# Designing an antibody Fv against a bacterial ArsR-type helix-turn-helix protein

This site on a bacterial HTH ArsR-type domain-containing protein mixes acidic side chains with an arginine, small polar groups and some exposed hydrocarbon. Charged and polar groups give up water on burial, so a binder must offer them partners while also fitting the nonpolar surface.

Target sequence: MTDEIKRGNAEGQFEKEQHLDEETLFVVSQTFKALSDPTRIRILNLLCTDEHSVNDIAEILDLSQSTVSHQLRFLKNLRLVKFRREGTTLYYSKDDDHIMNLLKQAIEHATHN

Starting design: VH: QVQLVQSGAEVKKPGSSVKVSCKASGGTFNIRSISWVRQAPGQGLEWMGWINLDADTTNYAQKFQGRVIITADESSNTAYMELNSLKSEDTAVYYCAKRLVTIVSSNSRNRYRASTIWGQGTMVTVSS VL: DIVLTQTPLSLPVSLGDQASISCRSSQSLLDSDGYTSLHWYLQKPGQSPKLLIYKVSNRASGVPDRFSGSGSGTDFTLKISRVEAEDLGVYFCSQRNSDAPRTFGAGTKLELK

Backbone model:
Amino acid sequence: MTDEIKRGNAEGQFEKEQHLDEETLFVVSQTFKALSDPTRIRILNLLCTDEHSVNDIAEILDLSQSTVSHQLRFLKNLRLVKFRREGTTLYYSKDDDHIMNLLKQAIEHATHN
Amino acid sequence: QVQLVQSGAEVKKPGSSVKVSCKASGGTFNIRSISWVRQAPGQGLEWMGWINLDADTTNYAQKFQGRVIITADESSNTAYMELNSLKSEDTAVYYCAKRLVTIVSSNSRNRYRASTIWGQGTMVTVSS
Amino acid sequence: DIVLTQTPLSLPVSLGDQASISCRSSQSLLDSDGYTSLHWYLQKPGQSPKLLIYKVSNRASGVPDRFSGSGSGTDFTLKISRVEAEDLGVYFCSQRNSDAPRTFGAGTKLELK
């Protein structure tokens, strides 16, 4: 649990304390763990703008389909991606705009000039 | 245009090793993944292996497992294929190849268009 | 390893003829998403191979529409509706199964009668 502790001054003013409950802290931690992997970053970046099948992702990123499927299952369990079915094909897309915006900001920071 | 430029021909003795280079040039293209394929004289194509720098993985055909080492140097935009314990049957033209993919926004099943770039080939002759 | 068997090994034609080349796989190339990574390459004399068709039926950039691919499962066909002089050379089928080593057929030489 990360607490934000704010100290009052001699005149009696206090800054508000903030607490993250254990469930929220766990989800935040797992979300950053998901974003720490270059392969998952590339998959999420590809899904920011359009949906893609496992085959599409594998062909675009030059990865095995088993690698892509494993990563998508992990991301789906964290509710970062979702899918729809069309015939026998699953098309994945982003599920959470907040995390995609975080990724976008991190990418902009890394490429600032 | 983007090109893959390979190192020059080599003549080798059995039991020695060869290291062929493959440099991307002529564009803003960086090597992130590349495949190696060989062709013995008068014969077909044989896939040797592949490296993907983004996934930090290599994969080798079983025939070459233990004899081939594929590497890449991001700073020089160059990939390498080293083949050890050379035999006369390793005499071949060795190619590096890169799949190029352009993402297309469409409602079709295929969300990309593909093409390839191949190096010019490197002849490796193994003779006693 | 997946074996690709091409027939014929040599195909003599006259310019303007229709040509048809077969590729048979030792096992189904259908993946779990309903895609098949069966590709066709042309190698002209003294040149490196060039991609013609990817995923059975998709023409690569710059490939004329006289080239078409078809097939499913284990049986695949490349057709050229009207052979031109620049079409002469050796045609290879290739597979890129996600978890198996990539392999090539032995090639089909398209040559003038």
């Amino acid at each position: 649990m990360t607490d934000e502790i704010k100290r009052g001054n001699a005149e009696g003013q206090f800054e508000k304390e903030q607490h993250l409950d254990e469930e929220t802290l766990f989800v935040v931690s797992q979300t950053f763990k998901a974003l720490s992997d270059p392969t998952r970053i590339r998959i999420l970046n590809l899904l920011c703008t359009d949906e893609h099948s496992v085959n599409d992702i594998a062909e675009i990123l030059d990865l095995s389909q088993s690698t892509v499927s494993h990563q998508l299952r992990f991301l789906k369990n964290l509710r970062l991606v979702k899918f729809r079915r069309e015939g026998t094909t699953l098309y994945y897309s982003k599920d959470d705009d907040h995390i995609m915006n975080l990724l976008k900001q991190a990418i902009e920071h890394a490429t600032h000039n | 245009q983007v090109q893959l430029v390979q190192s020059g021909a080599e003549v080798k003795k059995p039991g020695s090793s060869v290291k062929v280079s493959c440099k991307a040039s002529g564009g803003t293209f960086n090597i992130r993944s590349i495949s190696w394929v060989r062709q013995a004289p008068g014969q077909g194509l044989e896939w040797m292996g592949w490296i993907n720098l983004d996934a930090d993985t290599t994969n080798y055909a079983q025939k070459f497992q233990g004899r081939v080492i594929i590497t890449a140097d991001e700073s020089s935009n160059t990939a390498y294929m080293e083949l050890n314990s050379l035999k006369s049957e390793d005499t071949a033209v060795y190619y590096c190849a890169k799949r190029l993919v352009t993402i297309v926004s469409s409602n079709s099943r295929n969300r990309y268009r593909a093409s390839t770039i191949w190096g010019q080939g490197t002849m490796v002759t193994v003779s006693s | 390893d997946i074996v690709l068997t091409q027939t014929p090994l040599s195909l003599p034609v006259s310019l303007g003829d229709q040509a048809s080349i077969s590729c048979r796989s030792s096992q189904s190339l259908l993946d779990s998403d309903g895609y098949t990574s069966l590709h066709w390459y042309l190698q002209k004399p003294g040149q490196s191979p060039k991609l013609l068709i990817y995923k059975v039926s998709n023409r690569a950039s710059g490939v004329p529409d006289r080239f078409s691919g078809s097939g499913s499962g284990t049986d695949f066909t490349l057709k050229i509706s009207r052979v031109e002089a620049e079409d002469l050379g050796v045609y290879f089928c290739s597979q890129r199964n996600s978890d198996a080593p990539r392999t090539f057929g032995a090639g089909t030489k398209l040559e003038l009668k």

The structures are predictions, and every verdict on binding is computed from them, not measured. Binder residues are marked HC (heavy chain) or LC (light chain); unmarked residues are the target's. Numbering runs sequentially along each chain. Each variant is built on, and compared with, the best design so far.

1. The first variant has tyrosine in place of HC Asn52, which hydrogen-bonds to the Asp62 backbone, and histidine in place of HC Arg109, which bonds to Thr89. Predicted binding is reduced. The model finds no reliable docking arrangement, so contacts cannot explain the loss.

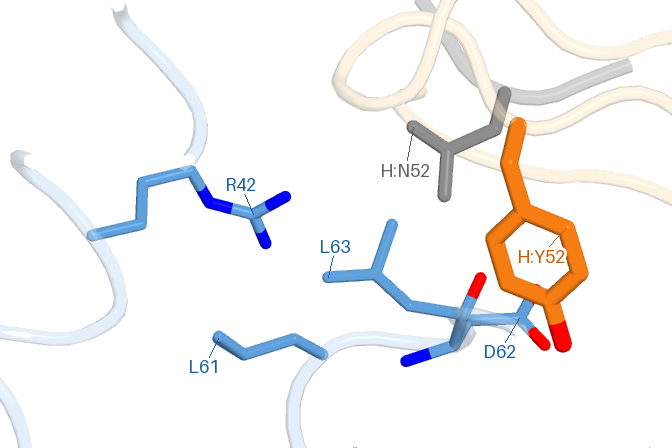
Tyrosine in place of HC Asn52, overlaid on the earlier pose near Arg42 and Leu61–Leu63, with the old side chain gray, the new orange and the target blue. Each close-up shows one of several predicted models, with close polar atoms joined by dashes; a bond that most other predictions lack is treated as absent in the text.

2. Glutamate goes in place of HC Thr57, which has no steady contact, and lysine in place of HC Arg111, which pairs with Asp50 and Glu51 but lies near Arg84. Predicted affinity is higher, and both edits are kept. The glutamate hydrogen-bonds to Ser64 and Thr67, while the lysine retains Asp50 without the close approach to Arg84. Either added bonding or eased repulsion could be responsible.

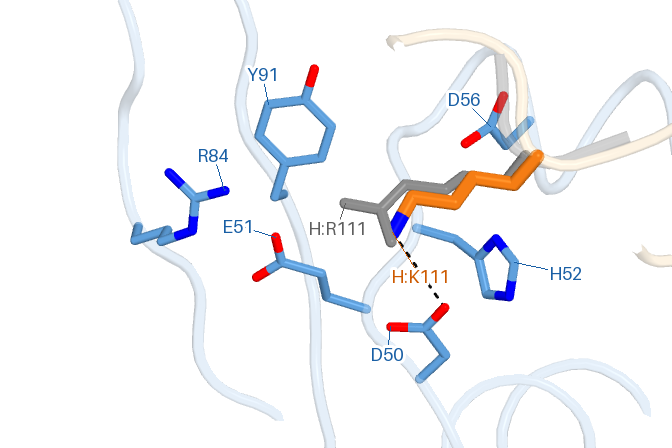
Lysine in place of HC Arg111, with Asp50, Glu51, His52, Asp56 and Arg84.

3. This variant puts valine in place of HC Ile103, histidine in place of both LC Ser32 and LC Lys55, and proline in place of LC Arg102. The isoleucine rests against Leu46 and Ile60, the serine grazes Thr88, and the lysine and arginine pair with Asp56 and Asp62 respectively. It is far less likely to bind, by the model. No dependable pose emerges; removing positive charge opposite acids is a plausible cause.

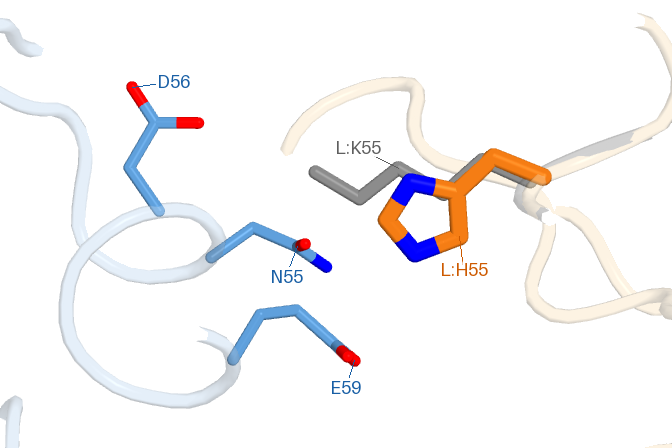
Histidine in place of LC Lys55, with Asn55, Asp56 and Glu59.

4. Tyrosine comes in place of HC Arg32, which lies against Arg42; leucine in place of HC Asp54, which salt-bridges Arg42; and asparagine in place of LC Asp31, which bonds to Asn55 and Gln65. The modelled interaction gets weaker. The tyrosine makes no lasting contact, the leucine meets Pro38 and Arg42, and the asparagine only brushes its partners. Lost polar bonds probably outweigh any relief of repulsion.

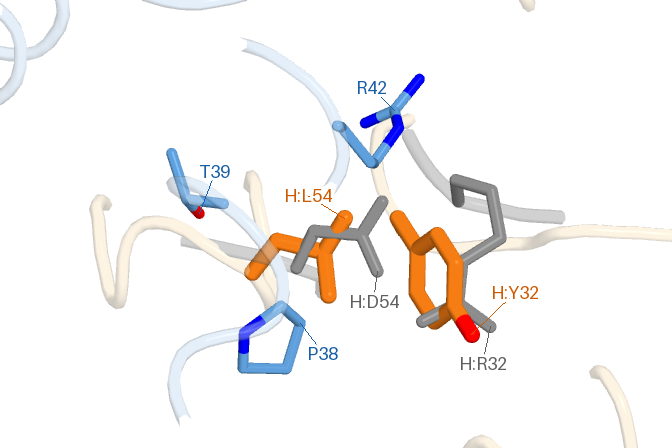
Leucine in place of HC Asp54 and tyrosine in place of HC Arg32, with Pro38, Thr39 and Arg42.

5. Here glutamate stands in place of HC Asp54, Arg42's partner; arginine in place of both LC Ser32, near Thr88, and LC Tyr35, against Ser53 and Asn55; and isoleucine in place of LC Arg96, which pairs with Glu59 and Asp62. Predicted binding is essentially unchanged, and the edits are not kept. The glutamate preserves the Arg42 bridge and LC Arg35 gains one to Asp56, perhaps offsetting the isoleucine's lack of contact.

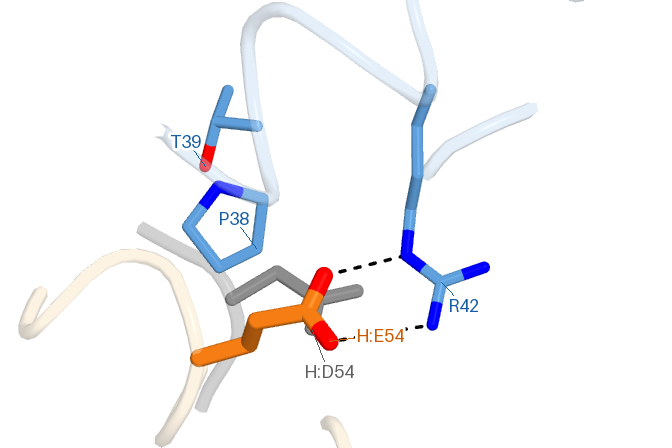
Glutamate in place of HC Asp54, with Pro38, Thr39 and Arg42.

6. Proline goes in place of HC Ile103, against Leu46 and Ile60. Away from the interface, serine goes in place of HC Thr116, and valine in place of both LC Leu30 and LC Ala60. The set is predicted to be helpful and is carried forward. Proline covers the same patch, and HC Val101 and HC Tyr112 pack more extensively. A stiffer loop might explain this, though no edit is isolated.

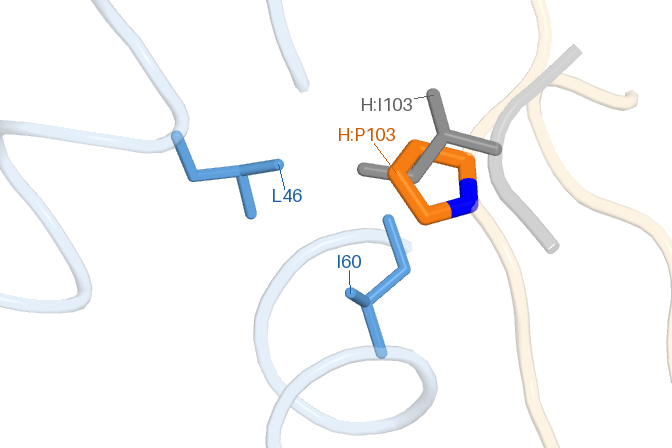
Proline in place of HC Ile103, with Leu46 and Ile60.

7. The edits are isoleucine in place of HC Val101, against Glu59 and Ile60; aspartate in place of LC Tyr35, which touches Ser53, Asn55 and Tyr91; and histidine in place of LC Arg102, Asp62's partner. Predicted affinity is much lower. The isoleucine keeps only Ile60, the aspartate sits near Asp56, and the histidine loses Asp62. Repulsion and a missing salt bridge likely compound each other.

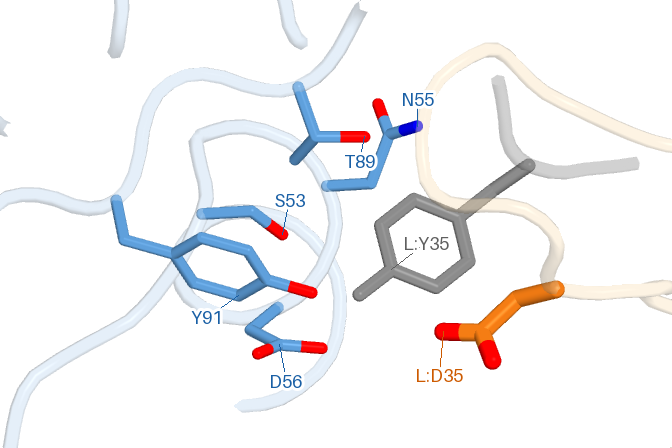
Aspartate in place of LC Tyr35, with Ser53, Asn55, Asp56 and Tyr91.

8. Leucine in place of HC Asp54 and asparagine in place of LC Asp31 return, removing the acids that meet Arg42 and Asn55/Gln65. The modelled interaction gets much weaker. Leucine again touches Pro38 and Arg42, and asparagine bonds only to Gln65. With HC Arg32 intact, this pair is enough to do harm, plausibly because hydrocarbon cannot balance Arg42's charge.

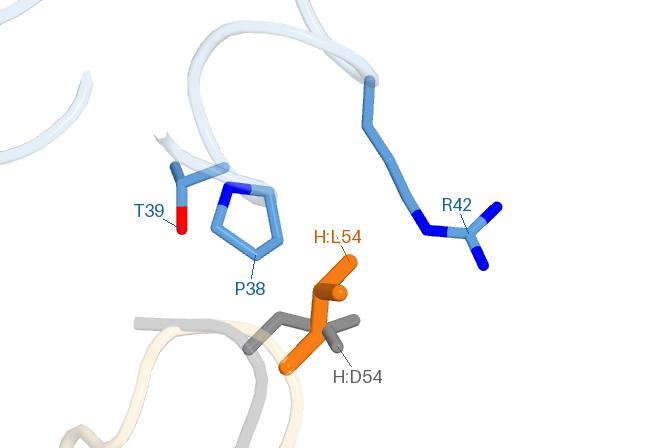
Leucine in place of HC Asp54, with Pro38, Thr39 and Arg42.

9. Lysine goes in place of HC Ser33, tyrosine in place of HC Asn52, and serine in place of HC Glu57. The old residues hydrogen-bond to Asp62, the Leu61–Asp62 backbone and Thr67, respectively. These edits are predicted to be harmful. All those bonds vanish, and HC Trp50 releases Asp62. The lysine touches Asp62 without a salt bridge, suggesting that opposite charge needs suitable geometry too.

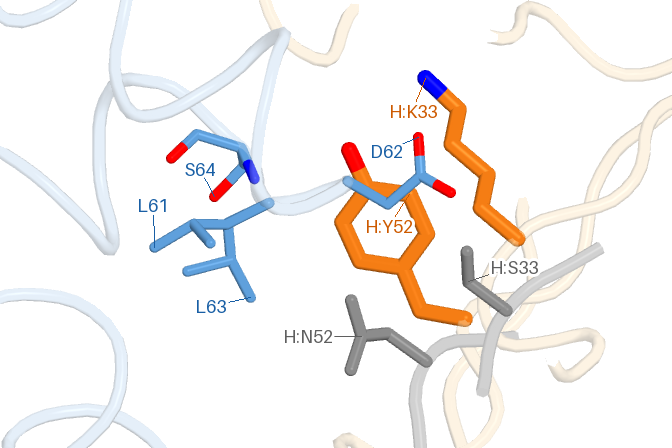
Tyrosine in place of HC Asn52 and lysine in place of HC Ser33, with Leu61–Ser64.

10. This variant has phenylalanine in place of HC Asn52, at the Leu61–Asp62 backbone; glutamate in place of HC Asp54, at Arg42; and glycine in place of LC Asp33, which bonds to the Val54–Asn55 backbone. It is less likely to bind, by the model. The ring lies along Asp62–Ser64, apparently displacing HC Trp50, and glycine loses the backbone bonds. Unlike in variant 5, the glutamate misses Arg42.

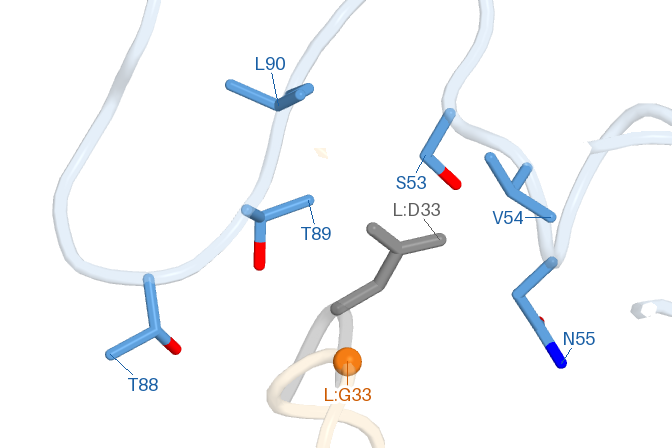
Glycine in place of LC Asp33, with Ser53–Asn55 and Thr88–Leu90.

11. Asparagine comes in place of HC Asp54, Arg42's partner, and isoleucine in place of LC Tyr35, beside Ser53, Asn55 and Tyr91. Predicted binding is reduced. The asparagine only skims the target, and the isoleucine retains just Asn55. Since asparagine matches aspartate in size, the missing charge is a likely contributor.

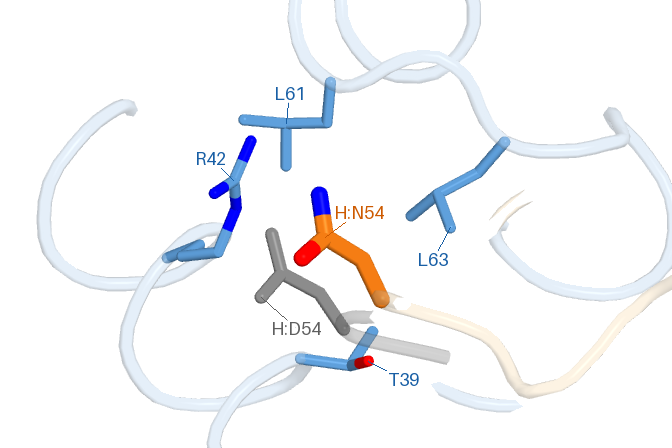
Asparagine in place of HC Asp54, with Thr39, Arg42, Leu61 and Leu63.

12. Lysine goes in place of HC Ser106, which grazes Asp50; proline in place of LC Asp99, which bonds to Gln65 and Ser66; and isoleucine in place of LC Arg102, paired with Asp62. Predicted affinity is lower. None of the new residues holds a steady contact, so polar bonds seem to be lost without compensation.

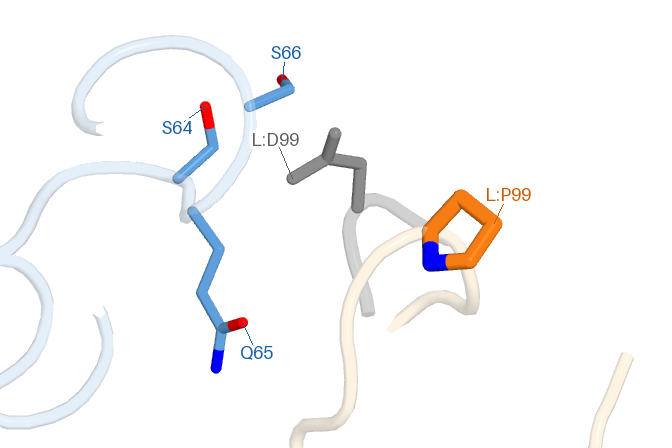
Proline in place of LC Asp99, with Ser64–Ser66.

13. Glycine stands in place of HC Asn52, at the Leu61–Asp62 backbone, and tyrosine in place of LC Arg96, paired with Glu59 and Asp62. Threonine stands in place of both HC Ser105 and LC Gly34, which skim Asp50 and Thr88. The combination is predicted to be very harmful, and no trustworthy pose results. Variant 5 tolerates losing LC Arg96, so that loss alone may not explain it.

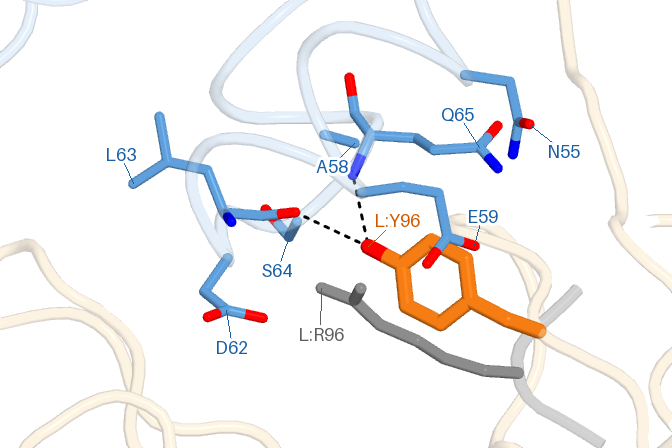
Tyrosine in place of LC Arg96, with Ala58, Glu59, Asp62 and Leu63.

14. Threonine comes in place of HC Val101, against Glu59 and Ile60, with arginine in place of LC Ser32 and tryptophan in place of LC Gly34, both near Thr88. The modelled interaction gets weaker. Threonine bonds to the Ile60 backbone, and the arginine remains peripheral. Tryptophan reaches Gln65 and Ser69, possibly crowding out LC Asp31, which loses Gln65.

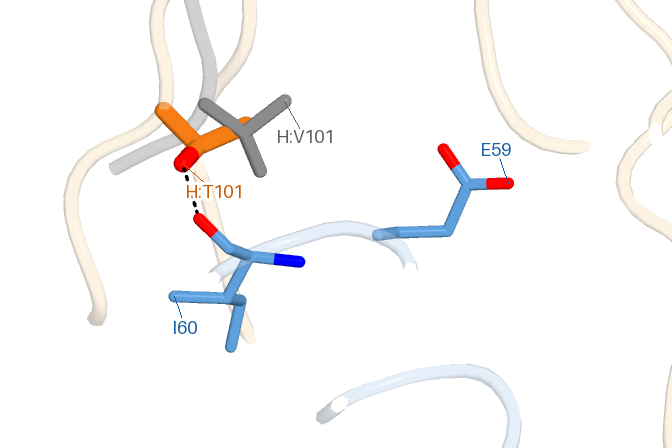
Threonine in place of HC Val101, with Glu59 and Ile60.

15. Glycine goes in place of HC Asp56 and arginine in place of LC Pro101, neither in steady contact, and threonine in place of LC Tyr35, beside Ser53, Asn55 and Tyr91. Predicted binding is greatly improved, and all are kept. Only the threonine engages the target, hydrogen-bonding to Asn55, while HC Asn52 and HC Asp54 gain packing. Reshaped loops or a more positive binder facing an acidic site could also contribute.

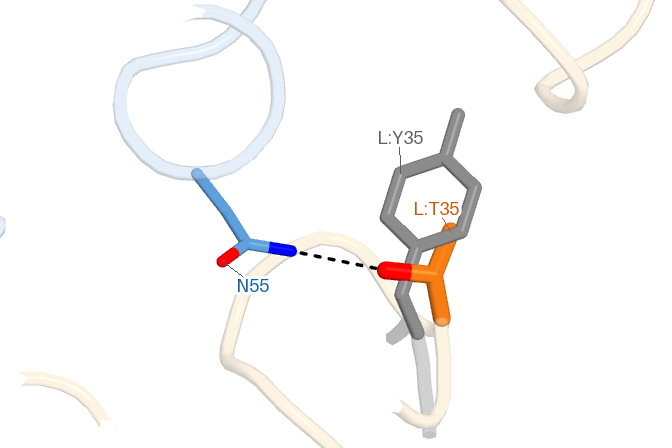
Threonine in place of LC Tyr35 beside Asn55, with the earlier binder overlaid on the variant's pose.

16. This variant has leucine in place of HC Glu57, threonine in place of HC Arg99, asparagine in place of LC Asp33 and glutamine in place of LC Arg102. The old residues bond to Ser64/Thr67, Glu59, Ser53 and Asp62, respectively. It is much less likely to bind, by the model. No reliable pose is found; removing several polar anchors together may be the cause.

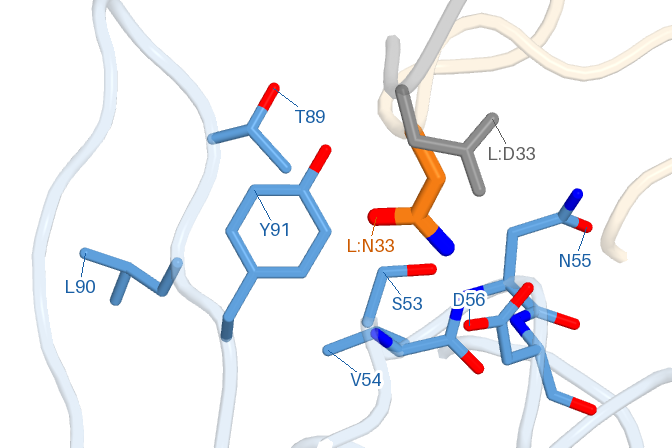
Asparagine in place of LC Asp33, overlaid on the earlier pose near Ser53–Asp56 and Tyr91.

The best design overall is variant 15, which also carries the edits of variants 2 and 6. Its modelled interface is confident, and its predicted binding is far better than the starting design's.

Final design: VH: QVQLVQSGAEVKKPGSSVKVSCKASGGTFNIRSISWVRQAPGQGLEWMGWINLDAGETNYAQKFQGRVIITADESSNTAYMELNSLKSEDTAVYYCAKRLVTPVSSNSRNKYRASSIWGQGTMVTVSS VL: DIVLTQTPLSLPVSLGDQASISCRSSQSLVDSDGTTSLHWYLQKPGQSPKLLIYKVSNRVSGVPDRFSGSGSGTDFTLKISRVEAEDLGVYFCSQRNSDARRTFGAGTKLELK

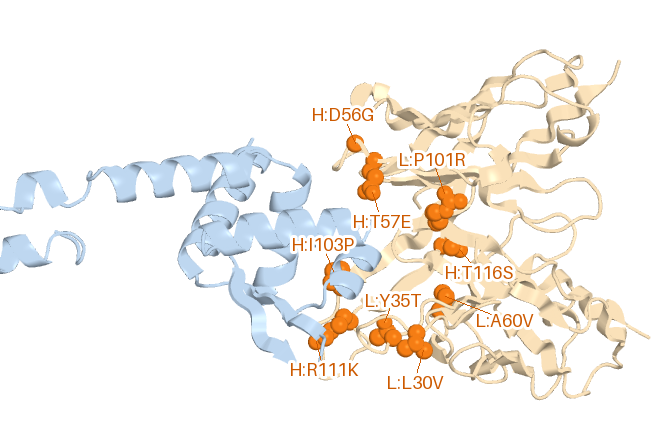
The final complex, with the target pale blue, the binder pale orange and side chains that differ from the start as orange spheres.

The predictions favor a binder that surrounds Asp62 with hydrogen-bond donors (HC Ser33, Trp50 and Asn52) and positive charge (LC Arg96 and Arg102). They also favor basic partners for Glu59 and Asp50 (HC Arg99 and Lys111), an acid facing Arg42 (HC Asp54), and compact nonpolar residues over Leu46 and Ile60 (HC Val101 and Pro103). Polar side chains complete the interface: HC Glu57 at Ser64 and Thr67, LC Asp31 at Gln65, LC Asp33 at Ser53 and LC Thr35 at Asn55.

The predictions disfavor a neutral residue at HC 54, a ring or glycine at HC 52, loss of LC Arg102, an acid at LC 35 and great bulk at LC 34. Because edits always come in groups, these preferences are inferences, firmest where the same pattern recurs.